Following a designed minibinder on a ferritin-like domain-containing protein from Kribbella

The target, which may be one domain of a longer protein, has this sequence: MTDTVRDLIHGNASMVAPGAALGALSHGFELASAKDFNSDVEVLNYALTLEYLEAEFYRQGNSAGLLKGTEKKYLMQIGADEASHVATVTATIQKLGGTPVGAPAVDFGGAFESRKSYLTTSHIFENKGVGAYLGAAGFVKDKMILQAAAGIFGVEARHAAVVGNLLGLKAEGGVYMGSTEVGIPKADVLKAVAPFLQDPAKVVAAITL
The binder is a 77-residue minibinder, and its starting sequence is: SEEEAKAKVEPEADIGQVRLQILFFMQGRPLEEIKAYKADFKEYAKEELNEKNAKEIEKSYDRLIKYLEKMDKKRNQ

The predicted pose of the binder on its target:
């Protein structure tokens, strides 16, 4: 019922302790098999899909005229960073002899209706990107690729912090949470971004092969 | 607090906030529970958002369910 949903969303969803929230992030989805990725090319194509999603998100959001002044400058630079990530990951896949996946068909819905919806959605994507890179890190075999991925991870964490601050979130428990980031399994990241993909199953098929 | 409750009753809820609330809800929940709450979230979105954005939520929720059903079928085979 609507009251049950309001209770779940309302008040004390945060009364689930931070450790329980971390458990919920990793527990309630079926954890991916021990072989989320069988190769560095698979990790990189997974990352490339998410980078395409983010790059297109900022392209559309920055074109919607929602921001001004400093906020506009920050989100323009963040968008440029995501475009750079697309290019870097693409080139790395090609250097490994792999075939980069194409950009997914996206549907951001009403994300660009207001400044608040844009920044809130940006904050979601940057935090999922952070979790995605951290969750994939243990599957990367080439140490130079791992180091490059860690570099992107770090910048996306800073993007999340910039946007969280623009949203007026408190530091601990808002802009950041806990003393370490939490890796998110592939299946859970894909579940989180599926609402923004026109055909999520097609995307998963493309990056699995 | 009462001030937080009053802020949450603001007439124009943001679609990003509703999406975040759904994201929080679906974490740790099985597909069958996500399906069971579809009608409740549809009604919730209608109460919190304008008609256009409520339809966007419903569309994306359906997309999520269809995706999860497909992934669940593969895992069980």
């Amino acid at each position: 019922m609507t009251d049950t949903v309001r209770d779940l969303i309302h008040g004390n969803a945060s009364m689930v302790a931070p450790g329980a929230a971390l458990g919920a992030l990793s527990h309630g989805f079926e954890l991916a098999s021990a072989k989320d990725f069988n190769s560095d090319v698979e990790v990189l194509n997974y990352a490339l899909t998410l980078e395409y999603l983010e790059a297109e998100f900022y392209r559309q959001g920055n074109s919607a005229g929602l921001l001004k002044g400093t906020e506009k400058k920050y989100l323009m630079q963040i968008g440029a960073d995501e475009a750079s990530h697309v290019a870097t990951v693409t080139a790395t896949i090609q250097k490994l002899g792999g075939t980069p996946v194409g950009a997914p068909a996206v549907d951001f819905g009403g994300a660009f209706e207001s400044r608040k919806s844009y920044l809130t959605t940006s904050h979601i994507f940057e935090n999922k990107g952070v979790g995605a890179y951290l969750g994939a890190a243990g599957f990367v075999k080439d140490k130079m690729i791992l180091q490059a991925a860690a570099g992107i991870f770090g910048v996306e964490a800073r993007h999340a912090a910039v946007v969280g601050n623009l949203l007026g979130l408190k530091a601990e428990g808002g802009v950041y949470m806990g003393s370490t980031e939490v890796g998110i399994p592939k299946a859970d990241v894909l579940k989180a971004v599926a609402p923004f993909l026109q055909d999520p199953a097609k995307v998963v098929a493309a990056i699995t092969l | 607090s009462e001030e937080e409750a009053k802020a949450k009753v603001e007439p124009e809820a943001d679609i990003g906030q509703v999406r975040l609330q759904i994201l929080f809800f679906m974490q740790g929940r099985p597909l069958e529970e996500i399906k069971a709450y579809k009608a409740d979230f549809k009604e919730y979105a209608k109460e919190e958002l304008n008609e256009k954005n409520a339809k966007e939520i419903e569309k994306s929720y359906d997309r999520l369910i269809k995706y999860l059903e497909k992934m669940d079928k593969k895992r069980n085979q």

Where do the two meet? Mostly on helical surfaces of the target. Helices 2 and 3 of the binder lie over a greasy strip that includes the target's Val5, Leu8 and Ile9, with the target's Arg6 alongside. Binder residues Glu47 and Glu48 form salt bridges with that arginine. Helix 4 of the binder reaches the target's Asp107 through Lys59 and Arg63, and its Tyr67 rests among the target's Leu190, Ala194, Pro200, Ala201 and Val204. The binder's Asp14, in a loop, sits against the target's Lys116 and Ser117. Every structure and every verdict on binding here is computed by prediction; none has been measured. Each candidate is compared with the reference, the best design so far, which at first is the starting design.

What happens with isoleucine in place of Leu23? This helix 2 residue of the binder packs against the target's Ala192, and the edit keeps its size and greasiness while moving the branch point. The candidate is predicted to strengthen binding, so it becomes the reference. Ile23 still packs on Ala192. Elsewhere, the binder's Asp14 gains a hydrogen bond to the target's Thr120, while Arg63 loses its contact with Leu197. These small shifts do not clearly explain the gain.

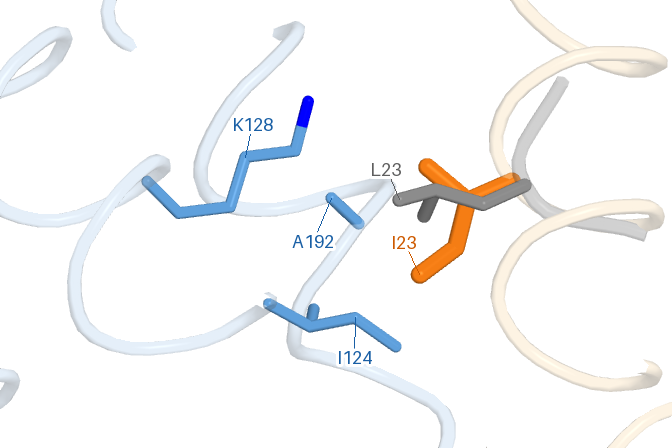
Isoleucine in place of the binder's Leu23 (old side chain gray, new one orange), with the target's Ile124, Lys128 and Ala192 in blue. Dashes in these pictures mark polar contacts in a single prediction; the text follows the consensus of the predictions, so the two can differ.

Can the loop after helix 2 take an aromatic ring? Consider phenylalanine in place of Gln27, a polar binder residue that only grazes the target's His27. This candidate is predicted to weaken binding severely, and the reference stays. The model no longer places the binder securely, so there are no new contacts to read. A bulky, greasy ring may suit this polar spot poorly, though so light a contact hardly accounts for so large a loss.

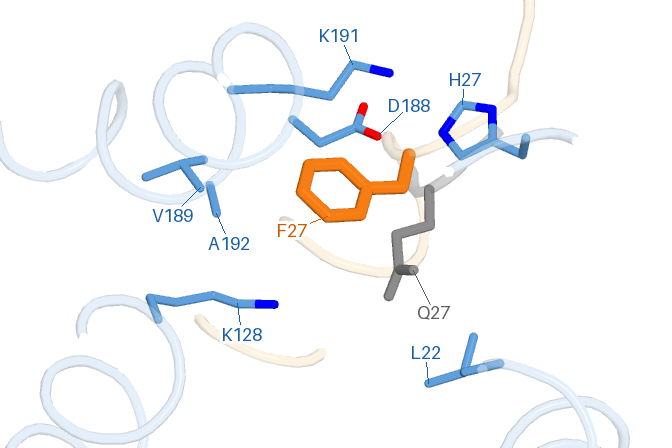
Phenylalanine in place of the binder's Gln27, laid onto the reference's pose, with the target's Leu22, His27, Lys128, Asp188, Val189, Lys191 and Ala192.

Next, arginine in place of Leu68. The leucine is on helix 4 of the binder, lightly touching the target's Lys191. Would a long, charged side chain find more to do there? By prediction it does not: the candidate underperforms the reference in silico by a wide margin and is set aside, with no trustworthy placement on the target. The likely problem is positive charge brought near the positive Lys191.

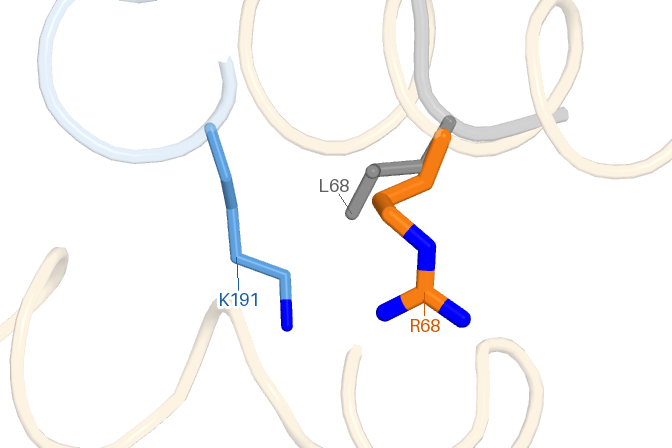
Arginine in place of the binder's Leu68, laid onto the reference's pose, with the target's Lys191.

What if two polar contacts change at once? The edits are tyrosine in place of Asp14 and asparagine in place of Glu47. Asp14 packs on the target's Lys116 and Ser117 and hydrogen-bonds to Thr120; Glu47, on helix 3, hydrogen-bonds to the target's Thr2 and pairs with Arg6. Binding is predicted to weaken greatly, and the reference is unchanged. The predicted complex loses its definition. Both edits remove a negative charge near a positive target residue, which may be the cause, but the pair cannot show which loss matters more.

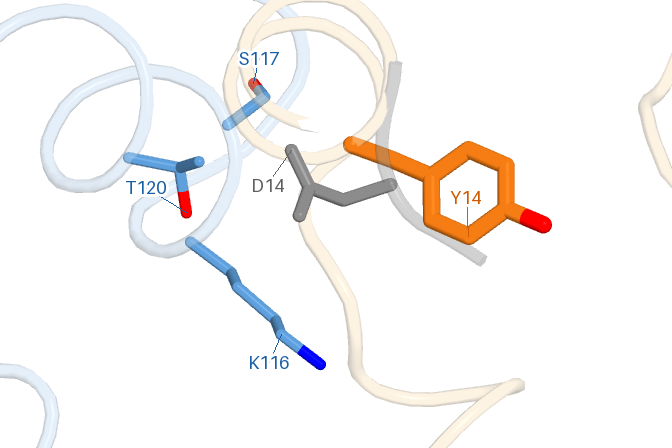
Tyrosine in place of the binder's Asp14, laid onto the reference's pose, with the target's Lys116, Ser117 and Thr120.

Is it the shape of Asp14 or its charge that counts? Asparagine in place of Asp14 offers a test, being nearly the same size but neutral. The old residue's neighbors are again the target's Lys116, Ser117 and Thr120. Even this modest edit is predicted to weaken binding drastically, so the reference holds. No dependable docked arrangement remains. With size almost constant, the lost negative charge beside Lys116 is the likeliest reason.

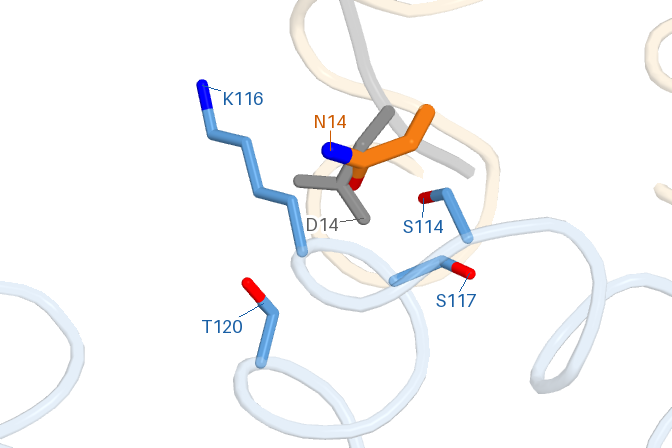
Asparagine in place of the binder's Asp14, laid onto the reference's pose, with the target's Ser114, Lys116, Ser117 and Thr120.

Turn to helix 4, with lysine in place of Asn53 and histidine in place of Lys59. In the reference, Asn53 hydrogen-bonds to the target's Glu113, and Lys59 forms a salt bridge with Asp107. How does the pair fare? It falls far behind the reference in silico and is not kept. The model cannot settle on how this binder would sit. Lysine near Glu113 looks reasonable on charge, whereas histidine is usually neutral and a weaker partner for Asp107, so the second edit is a plausible culprit; the two are never separated.

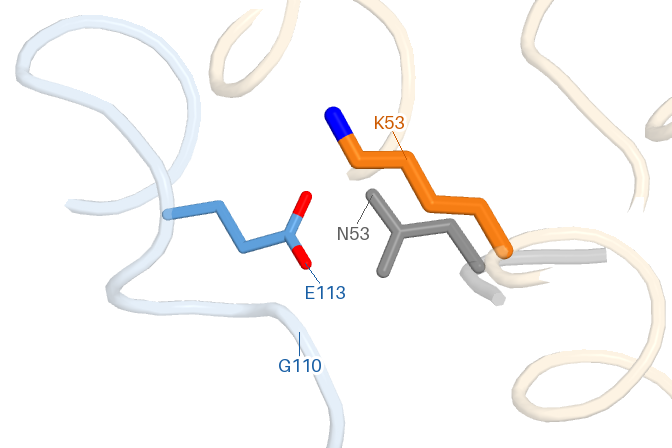
Lysine in place of the binder's Asn53, laid onto the reference's pose, with the target's Gly110 and Glu113.

Now leucine in place of Glu43. This helix 3 glutamate has only a faint contact with the target's Thr2. Does swapping charge for grease matter? Hardly: the candidate is predicted to bind about as well as the reference, which therefore stays. Leu43 now packs on the target's Met1, a sensible greasy pairing, but one that brings no clear benefit.

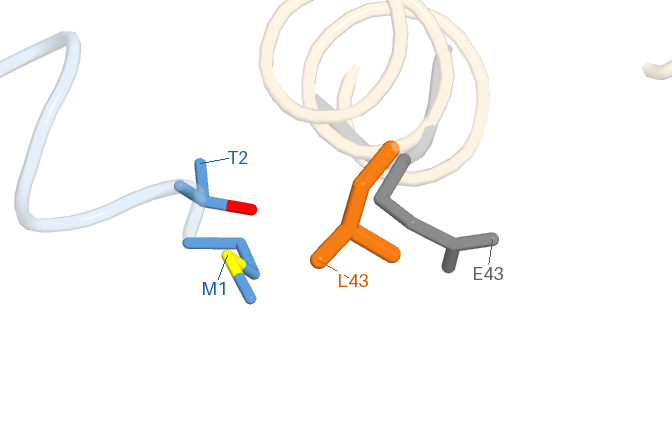
Leucine in place of the binder's Glu43, with the target's Met1 and Thr2.

How much can one carbon matter? Asparagine in place of Gln21 keeps the same polar group on a shorter side chain. In the reference, Gln21 is on helix 2 and packs on the target's Ile9. The shorter version is predicted to weaken binding severely, and the reference carries on. Its interface can no longer be modelled with confidence. Reduced reach toward Ile9 is a possible reason, though the loss seems large for that alone.

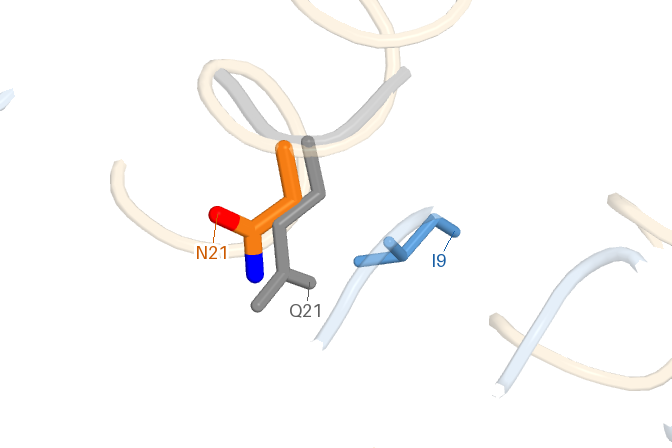
Asparagine in place of the binder's Gln21, with the target's Ile9.

The next candidate carries aspartate in place of Glu47 and glutamate in place of Leu64. Glu47 contacts the target's Thr2 and pairs with Arg6; Leu64, on helix 4, packs on the target's Lys191. Since one edit preserves a charge and the other adds one opposite a lysine, might both be tolerated? Together they underperform badly in silico, and the reference is retained. The predicted binding arrangement is lost. Aspartate is shorter, and glutamate gives up a greasy surface, but the contacts do not say which edit does the harm.

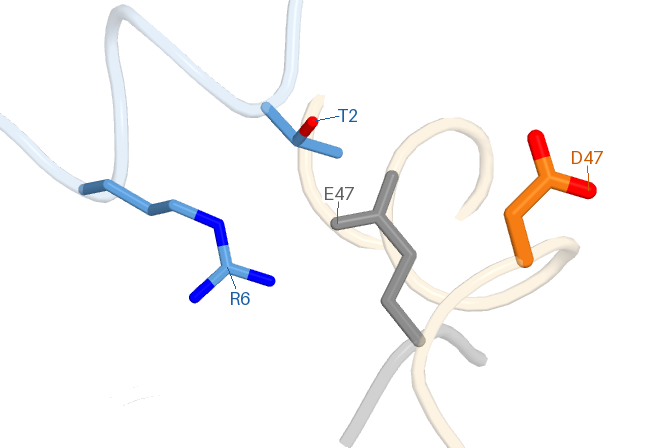
Aspartate in place of the binder's Glu47, laid onto the reference's pose, with the target's Thr2 and Arg6.

Back to the loop, with threonine in place of Asp14. Threonine can still hydrogen-bond, as Asp14 does with the target's Thr120, but it is neutral beside Lys116. Is hydrogen bonding enough? The prediction says no: binding weakens greatly, and the reference remains in place. Once more the binder has no reliable position on the target. As with asparagine, the missing negative charge fits the result.

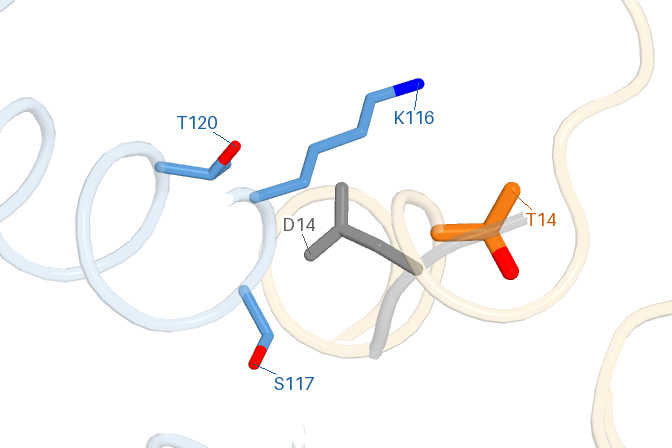
Threonine in place of the binder's Asp14, laid onto the reference's pose, with the target's Lys116, Ser117 and Thr120.

What of helix 3, with histidine in place of Tyr37 and isoleucine in place of Glu48? Tyr37 packs on the target's Leu8, and Glu48 forms a salt bridge with Arg6. This double edit is predicted to be far weaker than the reference and goes no further. The modelled contacts dissolve into uncertainty. Isoleucine cannot pair with Arg6, and histidine is smaller and more polar than tyrosine against Leu8; either could contribute.

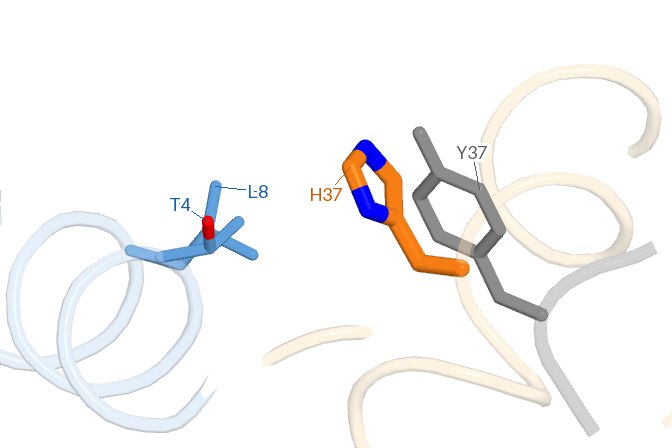
Histidine in place of the binder's Tyr37, with the target's Thr4 and Leu8.

Can an edit matter where there is no steady contact? Methionine in place of Phe24 asks just that, since this helix 2 phenylalanine has no lasting partner on the target. The candidate outperforms the reference in silico and replaces it. Met24 has no steady target contact either, so the contacts leave the gain unexplained.

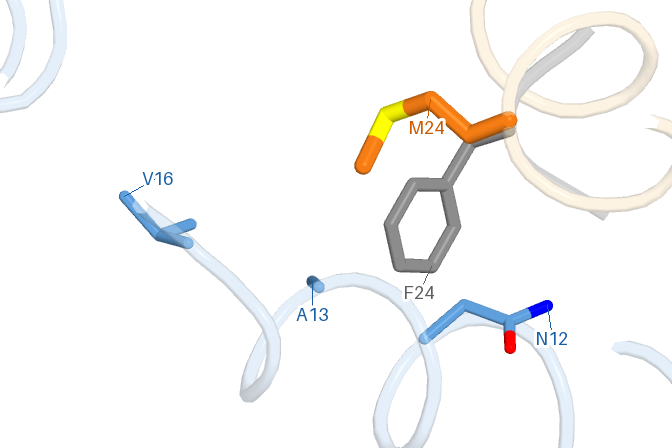
Methionine in place of the binder's Phe24, with the target's Asn12, Ala13 and Val16.

Two edits on helix 2 follow: leucine in place of Gly16 and phenylalanine in place of Met26. Gly16 lies lightly against the target's Thr120, Thr121 and Ile124, and Met26 lightly against Asp188 and Lys191. Is there room for more bulk? Apparently not: the candidate is predicted to bind far less well, and the reference is kept. No clear placement survives. Crowding is a fair suspicion, especially where glycine had no side chain, but the edits are not tested apart.

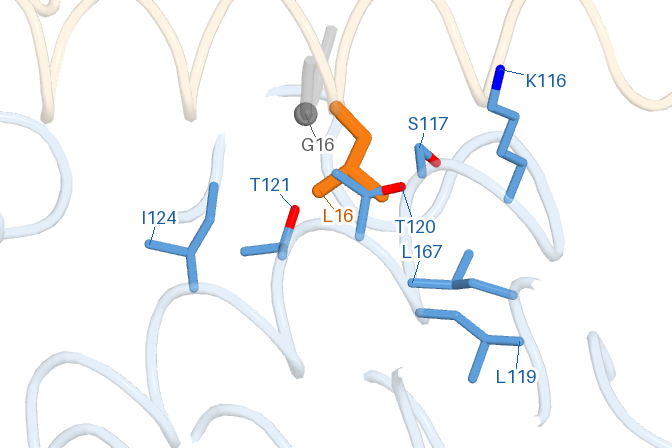
Leucine in place of the binder's Gly16, laid onto the reference's pose, with the target's Lys116, Ser117, Leu119, Thr120, Thr121, Ile124 and Leu167.

Would a positive charge help at the start of helix 2? Here lysine takes the place of Gln17, which packs on the target's Thr120 and, in the starting design, lies against Lys116. The candidate is predicted to weaken binding, plainly but without collapse, and the reference stands. Lys17 keeps only a slight touch on Thr120, and the binder's Asp14 loses its packing on Ser117. Repulsion from nearby Lys116 is a likely reason.

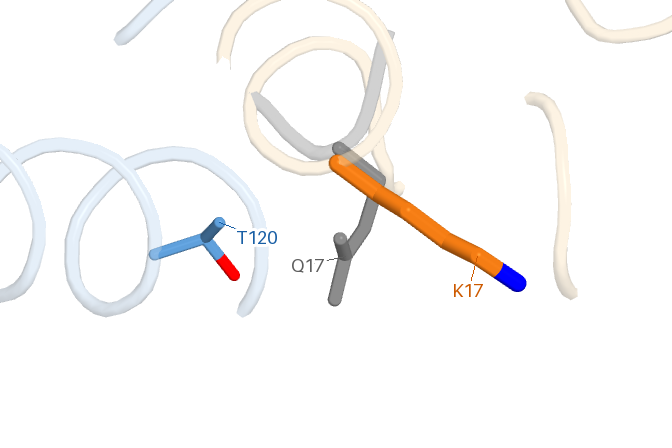
Lysine in place of the binder's Gln17, with the target's Thr120.

What does a larger aromatic do at the greasy strip? Tryptophan in place of Phe41 is the edit; the phenylalanine, on helix 3, packs on the target's Val5. This candidate is predicted to strengthen binding and becomes the reference. Trp41 packs on both Val5 and Ile9, and the binder's Tyr37 gains a hydrogen bond to the backbone of Asp3. Some helix 4 contacts are lost, including Leu64 on Lys191. The broader greasy surface of tryptophan probably helps.

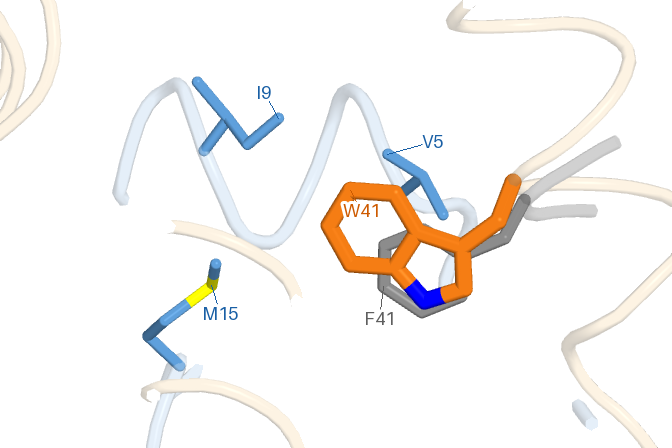
Tryptophan in place of the binder's Phe41, with the target's Val5, Ile9 and Met15.

Finally, consider glutamate in place of Gln27 together with leucine in place of Lys70. Gln27 has no steady contact in the current reference, while Lys70, on helix 4, packs on the target's Ala201. Do charge in the loop and grease on the helix suit their surroundings? The pair outperforms the reference in silico, and both edits are carried forward. Glu27 hydrogen-bonds to the target's His27, and Leu70 packs on Ala201 and Val204. Each change matches its neighbors in polarity, but the gain belongs to the pair.

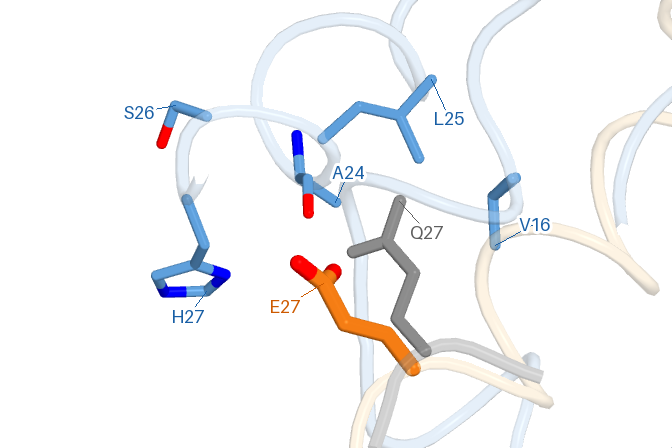
Glutamate in place of the binder's Gln27, with the target's Val16, Ala24, Leu25, Ser26 and His27.

This last candidate is the best overall, predicted to bind far better than the starting design. It carries Ile23, Met24, Glu27, Trp41 and Leu70: SEEEAKAKVEPEADIGQVRLQIIMFMEGRPLEEIKAYKADWKEYAKEELNEKNAKEIEKSYDRLIKYLELMDKKRNQ

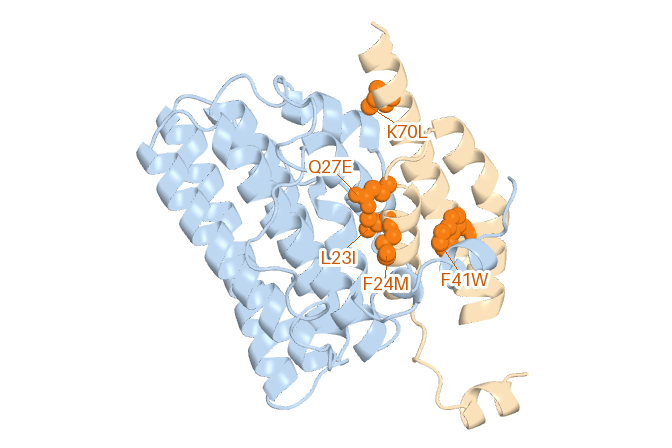
The whole final complex, with the target pale blue, the binder pale orange and the side chains that differ from the start as orange spheres.

So what does this target want from a binder? The predictions favor a negative side chain at position 14, facing the target's Lys116: asparagine and threonine each fail there alone, and tyrosine fails in a pair. They also favor greasy, broad contact with Val5 and Ile9, where tryptophan at 41 does better than phenylalanine. Glutamates at 47 and 48 suit Arg6, and Lys59 suits Asp107, though the edits at these positions came only in pairs, so their separate importance is uncertain.

Near Lys191, leucine at 68 is favored over arginine, and at 17 glutamine is favored over lysine; added positive charge is best avoided at both. Position 21 favors glutamine over the shorter asparagine. Position 27 seems to prefer a polar or negative side chain near His27 to a phenylalanine, and leucine at 70 fits the greasy patch of Ala201 and Val204, with the caution that those two favorable edits arrived together. Extra bulk at 16 and 26 is a risk, again seen only as a pair. Position 43 is tolerant, and the gains from Ile23 and Met24 are worth keeping even though their contacts do not explain them.